# Fitting a minibinder to nicotinamide-nucleotide adenylyltransferase

The site on nicotinamide-nucleotide adenylyltransferase posed a mixed chemical problem. A nonpolar helical patch lay beside strands and loops rich in backbone groups and charged side chains, so a 69-residue minibinder had to cover hydrocarbon while offering partners to polar atoms.

Target sequence: MRGFIIGRFQPFHKGHLEVIKKIAEEVDEIIIGIGSAQKSHTLENPFTAGERILMITQSLKDYDLTYYPIPIKDIEFNSIWVSYVESLTPPFDIVYSGNPLVRVLFEERGYEVKRPEMFNRKEYSGTEIRRRMLNGEKWEHLVPKAVVDVIKEIKGVERLRKLAQTDK

Starting binder: SNLTKKEALVKEMIDYAIEFLRSGGGDPKLENIALKLKEEFEKNIGNDKIIDSILSDIFKILKKFMLLQ

Predicted structure:
Amino acid sequence: MRGFIIGRFQPFHKGHLEVIKKIAEEVDEIIIGIGSAQKSHTLENPFTAGERILMITQSLKDYDLTYYPIPIKDIEFNSIWVSYVESLTPPFDIVYSGNPLVRVLFEERGYEVKRPEMFNRKEYSGTEIRRRMLNGEKWEHLVPKAVVDVIKEIKGVERLRKLAQTDK
Amino acid sequence: SNLTKKEALVKEMIDYAIEFLRSGGGDPKLENIALKLKEEFEKNIGNDKIIDSILSDIFKILKKFMLLQ
């Protein structure tokens, strides 16, 4: 059985890790869609798809987990979005999303859709973590250690702060 | 409640957006827009034309949250 989940991962954080671990209890393999794969170097999307894949793969390397990280660009046509996803992915049996639009789109194609068990802490969100990076607040405990290491390697906090200084 | 199937879906979409935005998912401007859509929805139950307009607007917001944050 193969599951599908899609996220921005800007950056990958402990909330994401917990969701993936829960899904792994139900399925043999996980397709991890890296959404908005075309976006980087903005305040909302500071990290490239490759940098996000590195964060994920380094965070998961010590888990006994079979997964497929797949970059998925945005498209404007909801009616073909599921077909577009299918063109990039191996076959999957179950979709994990709490979003009612995602549920409608996949259920119309005959997929089972489940709401993931969410760790809905305010702090476990990409928005809050990026806000902390910008403001010099503590953020490293909100992400896996590997994510801290990747962000330091790429000078990711400096990148984000420079982007904020270009005022738009 | 006496909502049509479309109205029930629109309500679910609005409620999800508000819950998500309040739980640290977001932009205060989007939260305000979603709250206004909720008010407009409640005032216009039974008006299919206005409900279709609300559905179009809430789709745009939910599209921003199709990805796990």

All structures and binding effects here were computed, and are best read as plausible estimates rather than measurements.

At the start, the binder's first and third helices covered the target's Pro100, Leu101 and Val104. Its tail, Met66 to Gln69, reached toward the target's Trp81, Arg8 and His16. Each round mutated the best design so far, called the incumbent.

## Round 1: G24W, L68T and Q69Y

Together, these mutations were predicted to weaken binding greatly. Gly24, in the first helix, had made a backbone hydrogen bond to the target's Ser125, while Leu68 and Gln69 had both bonded to its Arg8. The variant could not be placed reliably, leaving the cause unresolved.

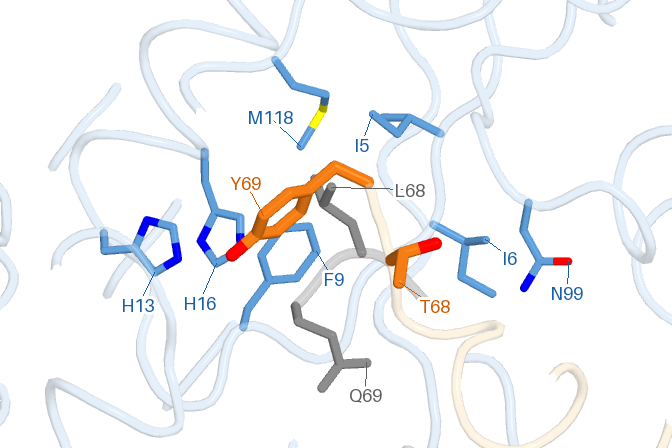
Q69Y and L68T overlaid on the earlier pose near target Ile5, His13 and His16, with old side chains gray, new ones orange and target residues blue. These views use one predicted model apiece and draw its polar contacts as dashes; the text follows the consensus of the predictions, so the two can differ.

## Round 2: E12D and L68F

Predicted affinity decreased with this pair. Glu12, in the first helix, had formed a salt bridge with the target's Arg103, and Leu68 had nestled against its Ile5, His16 and Met118. A shorter acid or a bulkier ring might have fitted poorly, but there was no dependable structure to distinguish these possibilities.

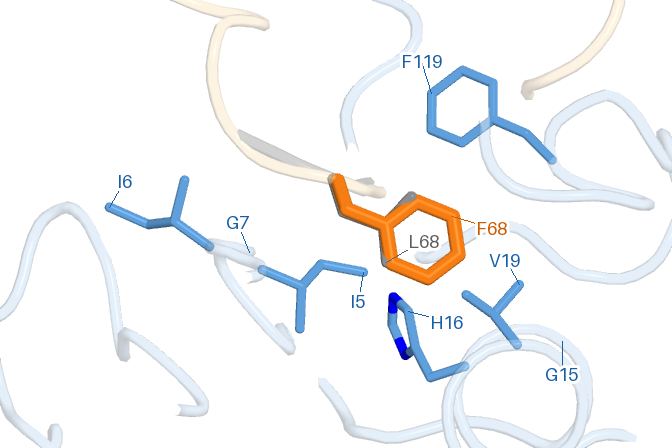
L68F among target Ile5, Ile6, His16 and Val19.

## Round 3: L67Q and Q69L

These tail mutations left the modelled interaction about as strong as before and were not kept. Gln67 preserved leucine's contacts with the target's Ile6 and Gly35. Leu69 gave up glutamine's hydrogen bonds but settled against the target's Ile5, His16 and Met118, as binder Leu68 shifted toward target Arg8. The tail apparently compensated by rearranging.

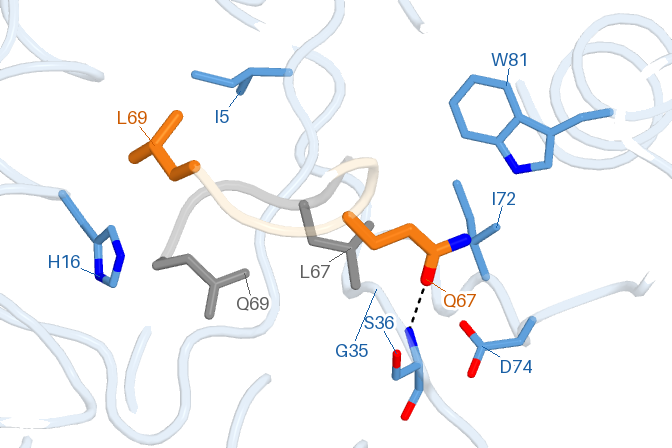
L67Q and Q69L with target Ile5, His16, Gly35 and Asp74.

## Round 4: L67Y

Tyrosine at this tail position was predicted to strengthen binding, and the variant became the incumbent. The ring retained leucine's contacts with the target's Ile6, Gly7, Arg8 and Gly35, extended to its Ser36 and hydrogen-bonded to its Asp74. Tyrosine probably suited this spot by combining a broad packing surface with a hydroxyl able to reach the acid. Binder Lys63 also gained a hydrogen bond to target Asn78.

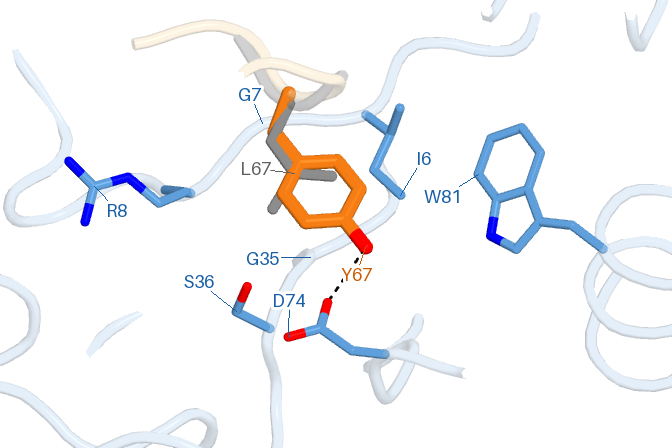
L67Y beside target Arg8, Gly35, Ser36 and Asp74.

## Round 5: L62H

The modelled interaction got weaker with this third-helix mutation. Like leucine, histidine lay against the target's Pro100 and Leu101, and it bonded to target Asn99 through its side chain where leucine had used its backbone. With the partners unchanged, the likely cost was placing a polar ring against a nonpolar patch.

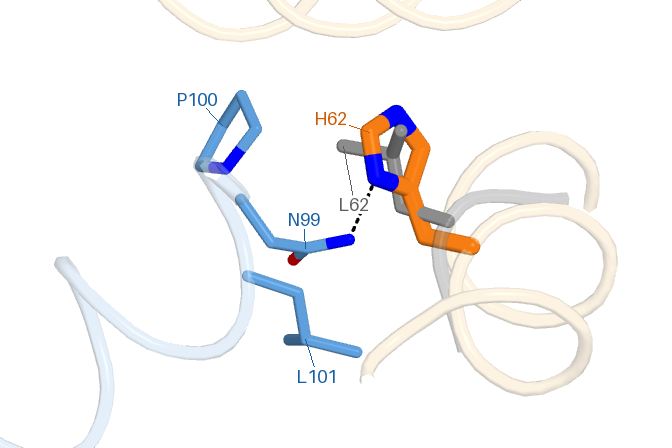
L62H against target Asn99, Pro100 and Leu101.

## Round 6: E12D, L62H and Y67Q

This combination was predicted to destabilize the complex severely. It shortened the acid paired with the target's Arg103, repeated the unfavorable histidine and removed the ring that reached target Asp74. No trustworthy arrangement emerged, so the loss could not be divided among the three.

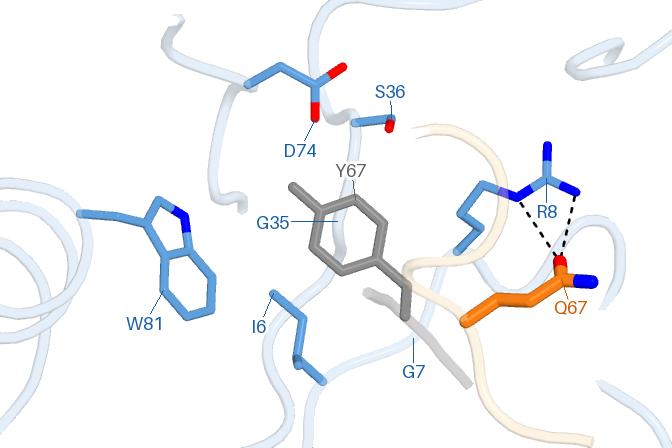
Y67Q near target Gly35, Ser36 and Asp74.

## Round 7: Q69D

Predicted affinity increased with aspartate at the binder's terminus, and it was carried forward alongside Tyr67. Glutamine's hydrogen bond to the target's Arg8 became a salt bridge, and new hydrogen bonds reached the side chain and backbone of target Thr127. Backbone bonds to the target's His13, His16 and Gly126 survived. A carboxylate appeared well matched to this cluster of positive charge and hydrogen-bond donors.

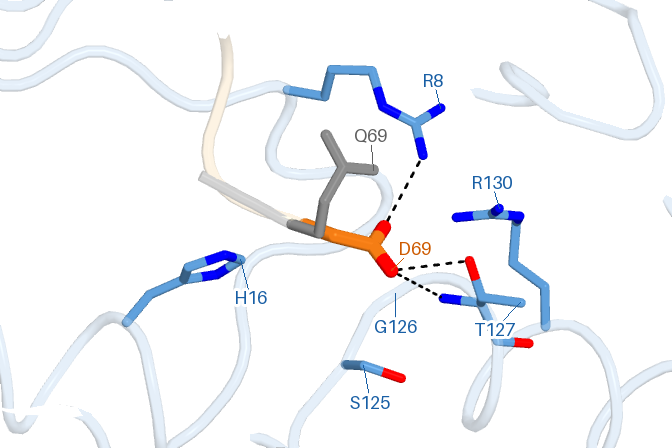
Q69D among target Arg8, His16, Gly126 and Thr127.

## Round 8: E19D

Shortening this first-helix acid was predicted to be harmless but brought no advantage, so the incumbent stood. Glu19 had no persistent partner, and Asp19 only grazed the target's Arg121, consistent with a position at the margin of the interface.

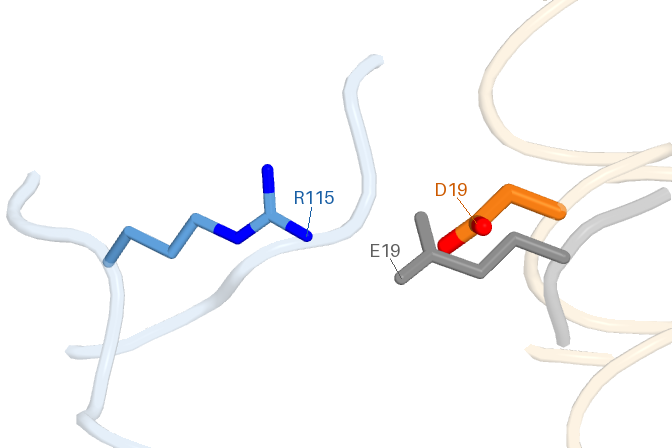
E19D with target Arg115.

## Round 9: L9S and L62G

Predicted affinity fell sharply when both leucines were replaced. Leu9, in the first helix, had covered the target's Val104, and Leu62 its Pro100 and Leu101. The variant's placement was uncertain. Lost nonpolar surface was a plausible cause, and glycine may also have loosened the third helix.

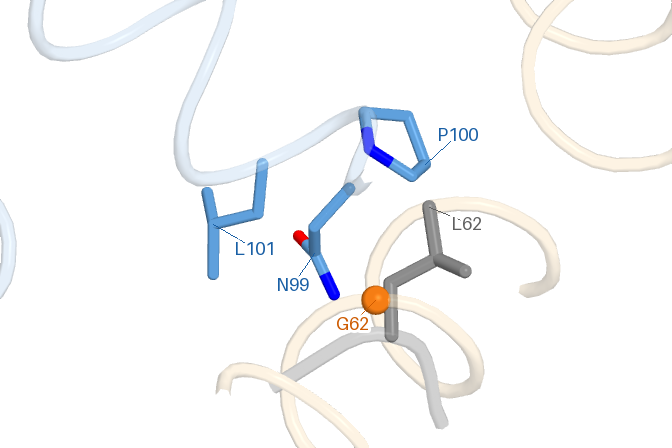
L62G beside target Asn99, Pro100 and Leu101.

## Round 10: L68G

Removing this tail side chain left predicted affinity essentially unchanged, and the incumbent kept leucine. Leu68 had touched the target's Ile5, Gly7 and His16 and paired with the backbone of its Ile6 and Arg8, whereas glycine merely brushed Arg8. Binder Tyr67 lost its bond to target Asp74 but picked up a backbone bond to Arg8. Such adjustments may have made the leucine dispensable.

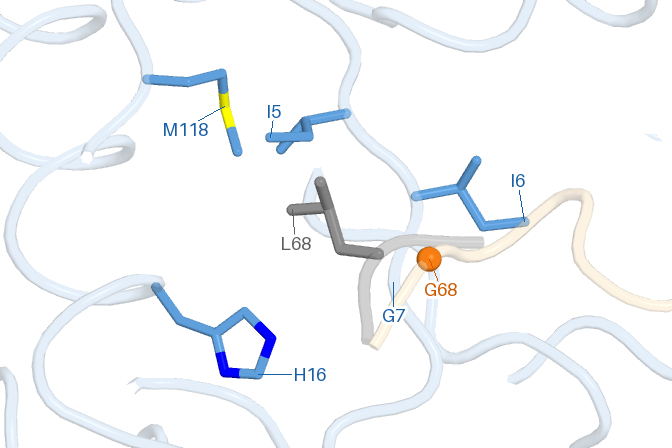
L68G near target Ile5, Gly7, His16 and Met118.

## Round 11: M66E

Glutamate at the base of the tail was predicted to be very harmful. Met66 had rested on the target's Trp81 and Val102, which Glu66 only skimmed, and binder Lys63 lost its bonds to the backbone of target Ile75 and Glu76. Stripping water from a carboxylate is costly, and this nonpolar surface probably offered little in return.

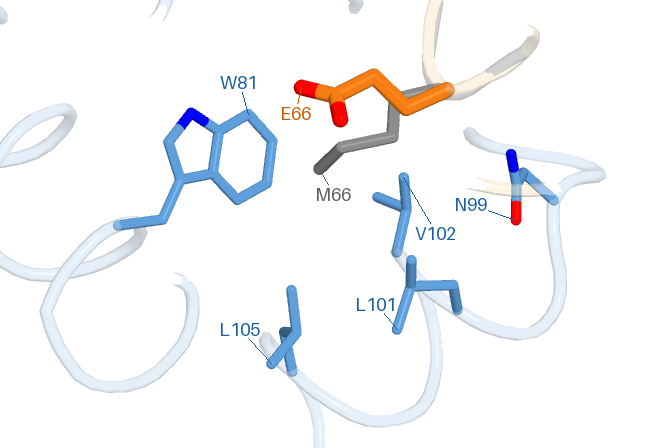
M66E facing target Trp81, Leu101 and Val102.

## Round 12: G24V and G25R

Replacing both first-helix glycines was predicted to stabilize the complex, and both mutations entered the incumbent. Gly24 had by then been bonding through its backbone to the target's Thr127, which Gly25 scarcely reached. Val24 instead leaned on target Arg121, and Arg25 formed a salt bridge with target Glu44. Either contact might have helped, but neither mutation was tried alone.

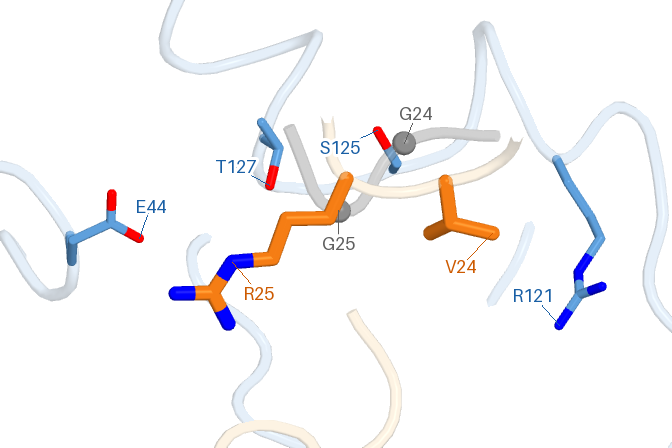
G24V and G25R with target Glu44, Arg121 and Thr127.

## Round 13: E12F

This mutation was predicted to weaken binding. Phenylalanine maintained the contact with the target's Pro100 but could not reproduce glutamate's salt bridge to its Arg103. At this edge of the nonpolar patch, charge pairing seemed more valuable than extra hydrocarbon.

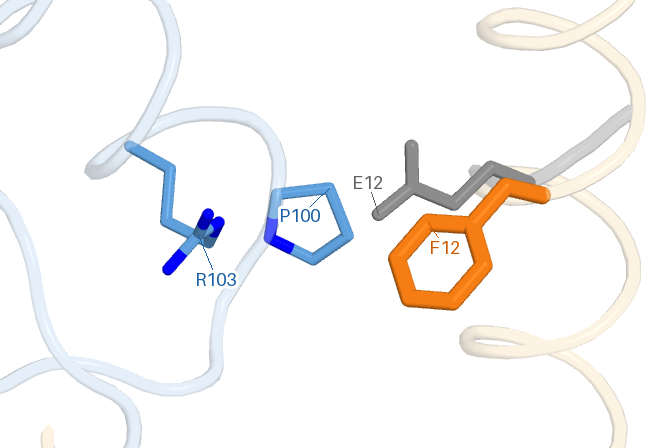
E12F beside target Pro100 and Arg103.

## Round 14: L68Y and D69T

The modelled interaction became much weaker with these tail mutations. Tyr68 lay against the target's Arg8, without leucine's other packing partners or backbone bonds. Thr69 bonded to target His16 but lacked aspartate's links to Arg8 and Thr127. Binder Tyr67 also lost target Asp74, suggesting a displaced tail for which neither mutation alone could be blamed.

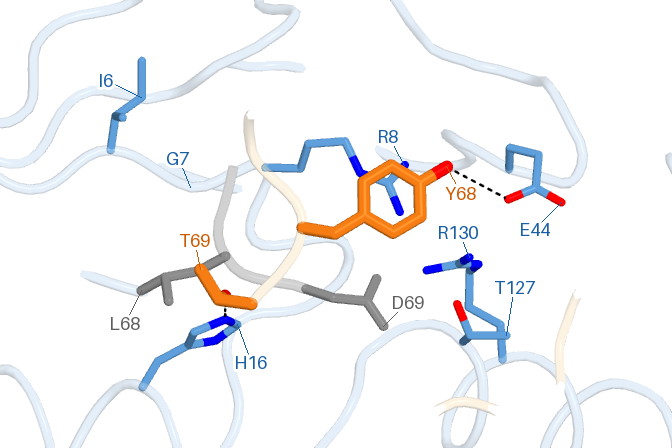
D69T and L68Y around target Arg8, His16 and Thr127.

## Round 15: L68K

Lysine at position 68 caused a large drop in predicted affinity. It left leucine's place by the target's Ile5, His16 and Met118 and paired with target Glu44, close to the positive charge of target Arg8. Binder Arg25 lost its own bridge to Glu44, and Tyr67 its bond to target Asp74. Since glycine had been tolerated, repulsion and disturbed neighbors were likelier causes than lost packing alone.

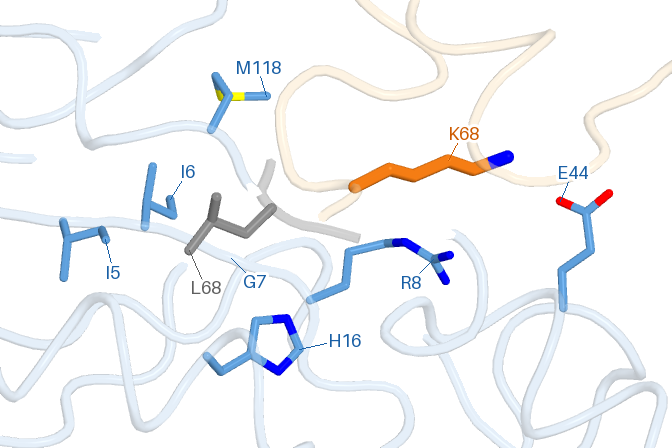
L68K with target Arg8, His16 and Glu44.

## Round 16: L68F and D69P

This pair was predicted to weaken binding substantially. Phe68 found nonpolar partners in the target's Ile5, Val19, Pro116 and Met118, though it lost the backbone bond to Arg8. Pro69 retained backbone bonds to the target's His13 and Gly126 but surrendered the Arg8 salt bridge and the Thr127 bonds. The new packing apparently failed to repay these polar losses, although the two effects were not separated.

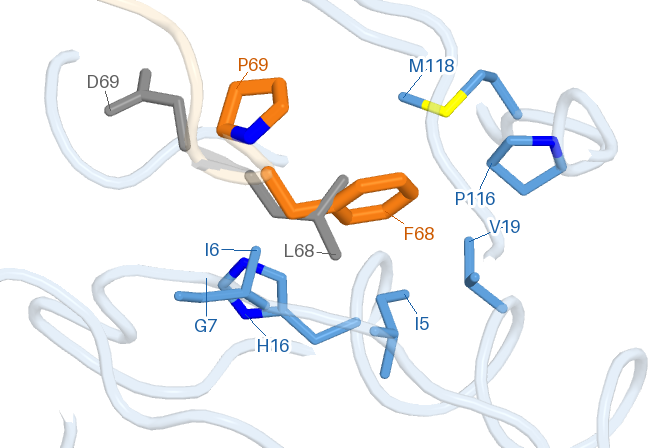
L68F and D69P near target Ile5, Val19, Pro116 and Met118.

## Round 17: F20E, S23V and F65L

These three mutations were predicted to be helpful and were all kept. In the first helix, Glu20 turned phenylalanine's glancing contact with the target's Arg121 into a salt bridge, while Val23, like serine, hardly met target Lys122. In the third helix, Leu65 preserved the backbone bond to target Asn99. The new charge pair was a plausible but unisolated contributor, and the gain came even though binder Arg25 lost target Glu44.

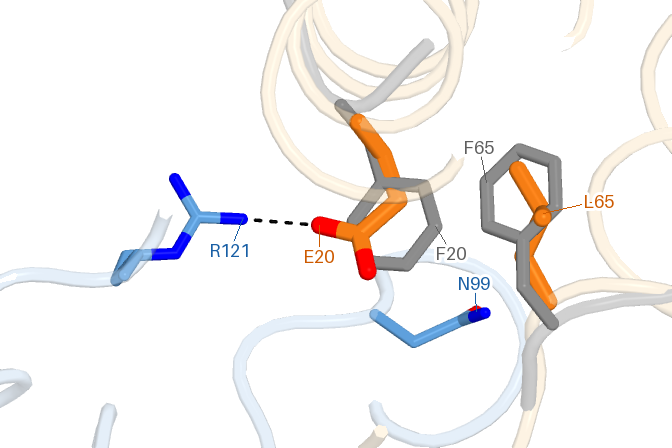
F65L and F20E with target Asn99 and Arg121.

## The resulting design

The best design carried F20E, S23V, G24V, G25R, F65L, L67Y and Q69D. Its predicted binding was far stronger than that of the start, and its interface was modelled with confidence.

Final binder: SNLTKKEALVKEMIDYAIEELRVVRGDPKLENIALKLKEEFEKNIGNDKIIDSILSDIFKILKKLMYLD

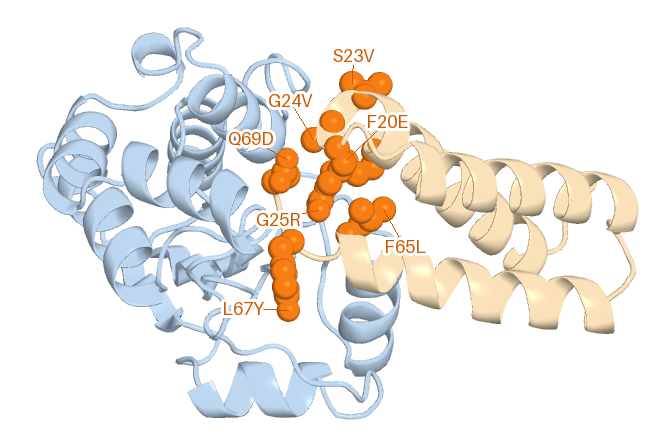
The whole final complex, with the target pale blue, the binder pale orange and side chains that differ from the start as orange spheres.

## What this target wanted from a binder

The predictions favored nonpolar side chains over the target's helical patch. Binder Leu9, Met13, Tyr16, Phe59 and Leu62 covered the target's Pro100, Leu101 and Val104, while Met66 met its Trp81 and Val102. Single mutations supported this preference at positions 62 and 66. Nearby, the favored designs set acids against arginines, with binder Glu12 facing target Arg103 and, less certainly, Glu20 facing target Arg121.

In the tail, the predictions favored tyrosine at 67, packing broadly and reaching target Asp74, and aspartate at 69, engaging target Arg8 and Thr127. Position 68 accepted leucine or glycine, showing that a well-connected side chain need not be essential. Binder Val24 and Arg25 were favored as a pair, but Arg25 ended near the like charge of target Arg8, so its own value remained uncertain.

The changes to avoid, by these predictions, were histidine at 62, an acid at 66, lysine at 68 and phenylalanine in place of the acid at 12. Stripping the leucines from 9 and 62 together was also disfavored, as was every combination that put an aromatic ring at 68.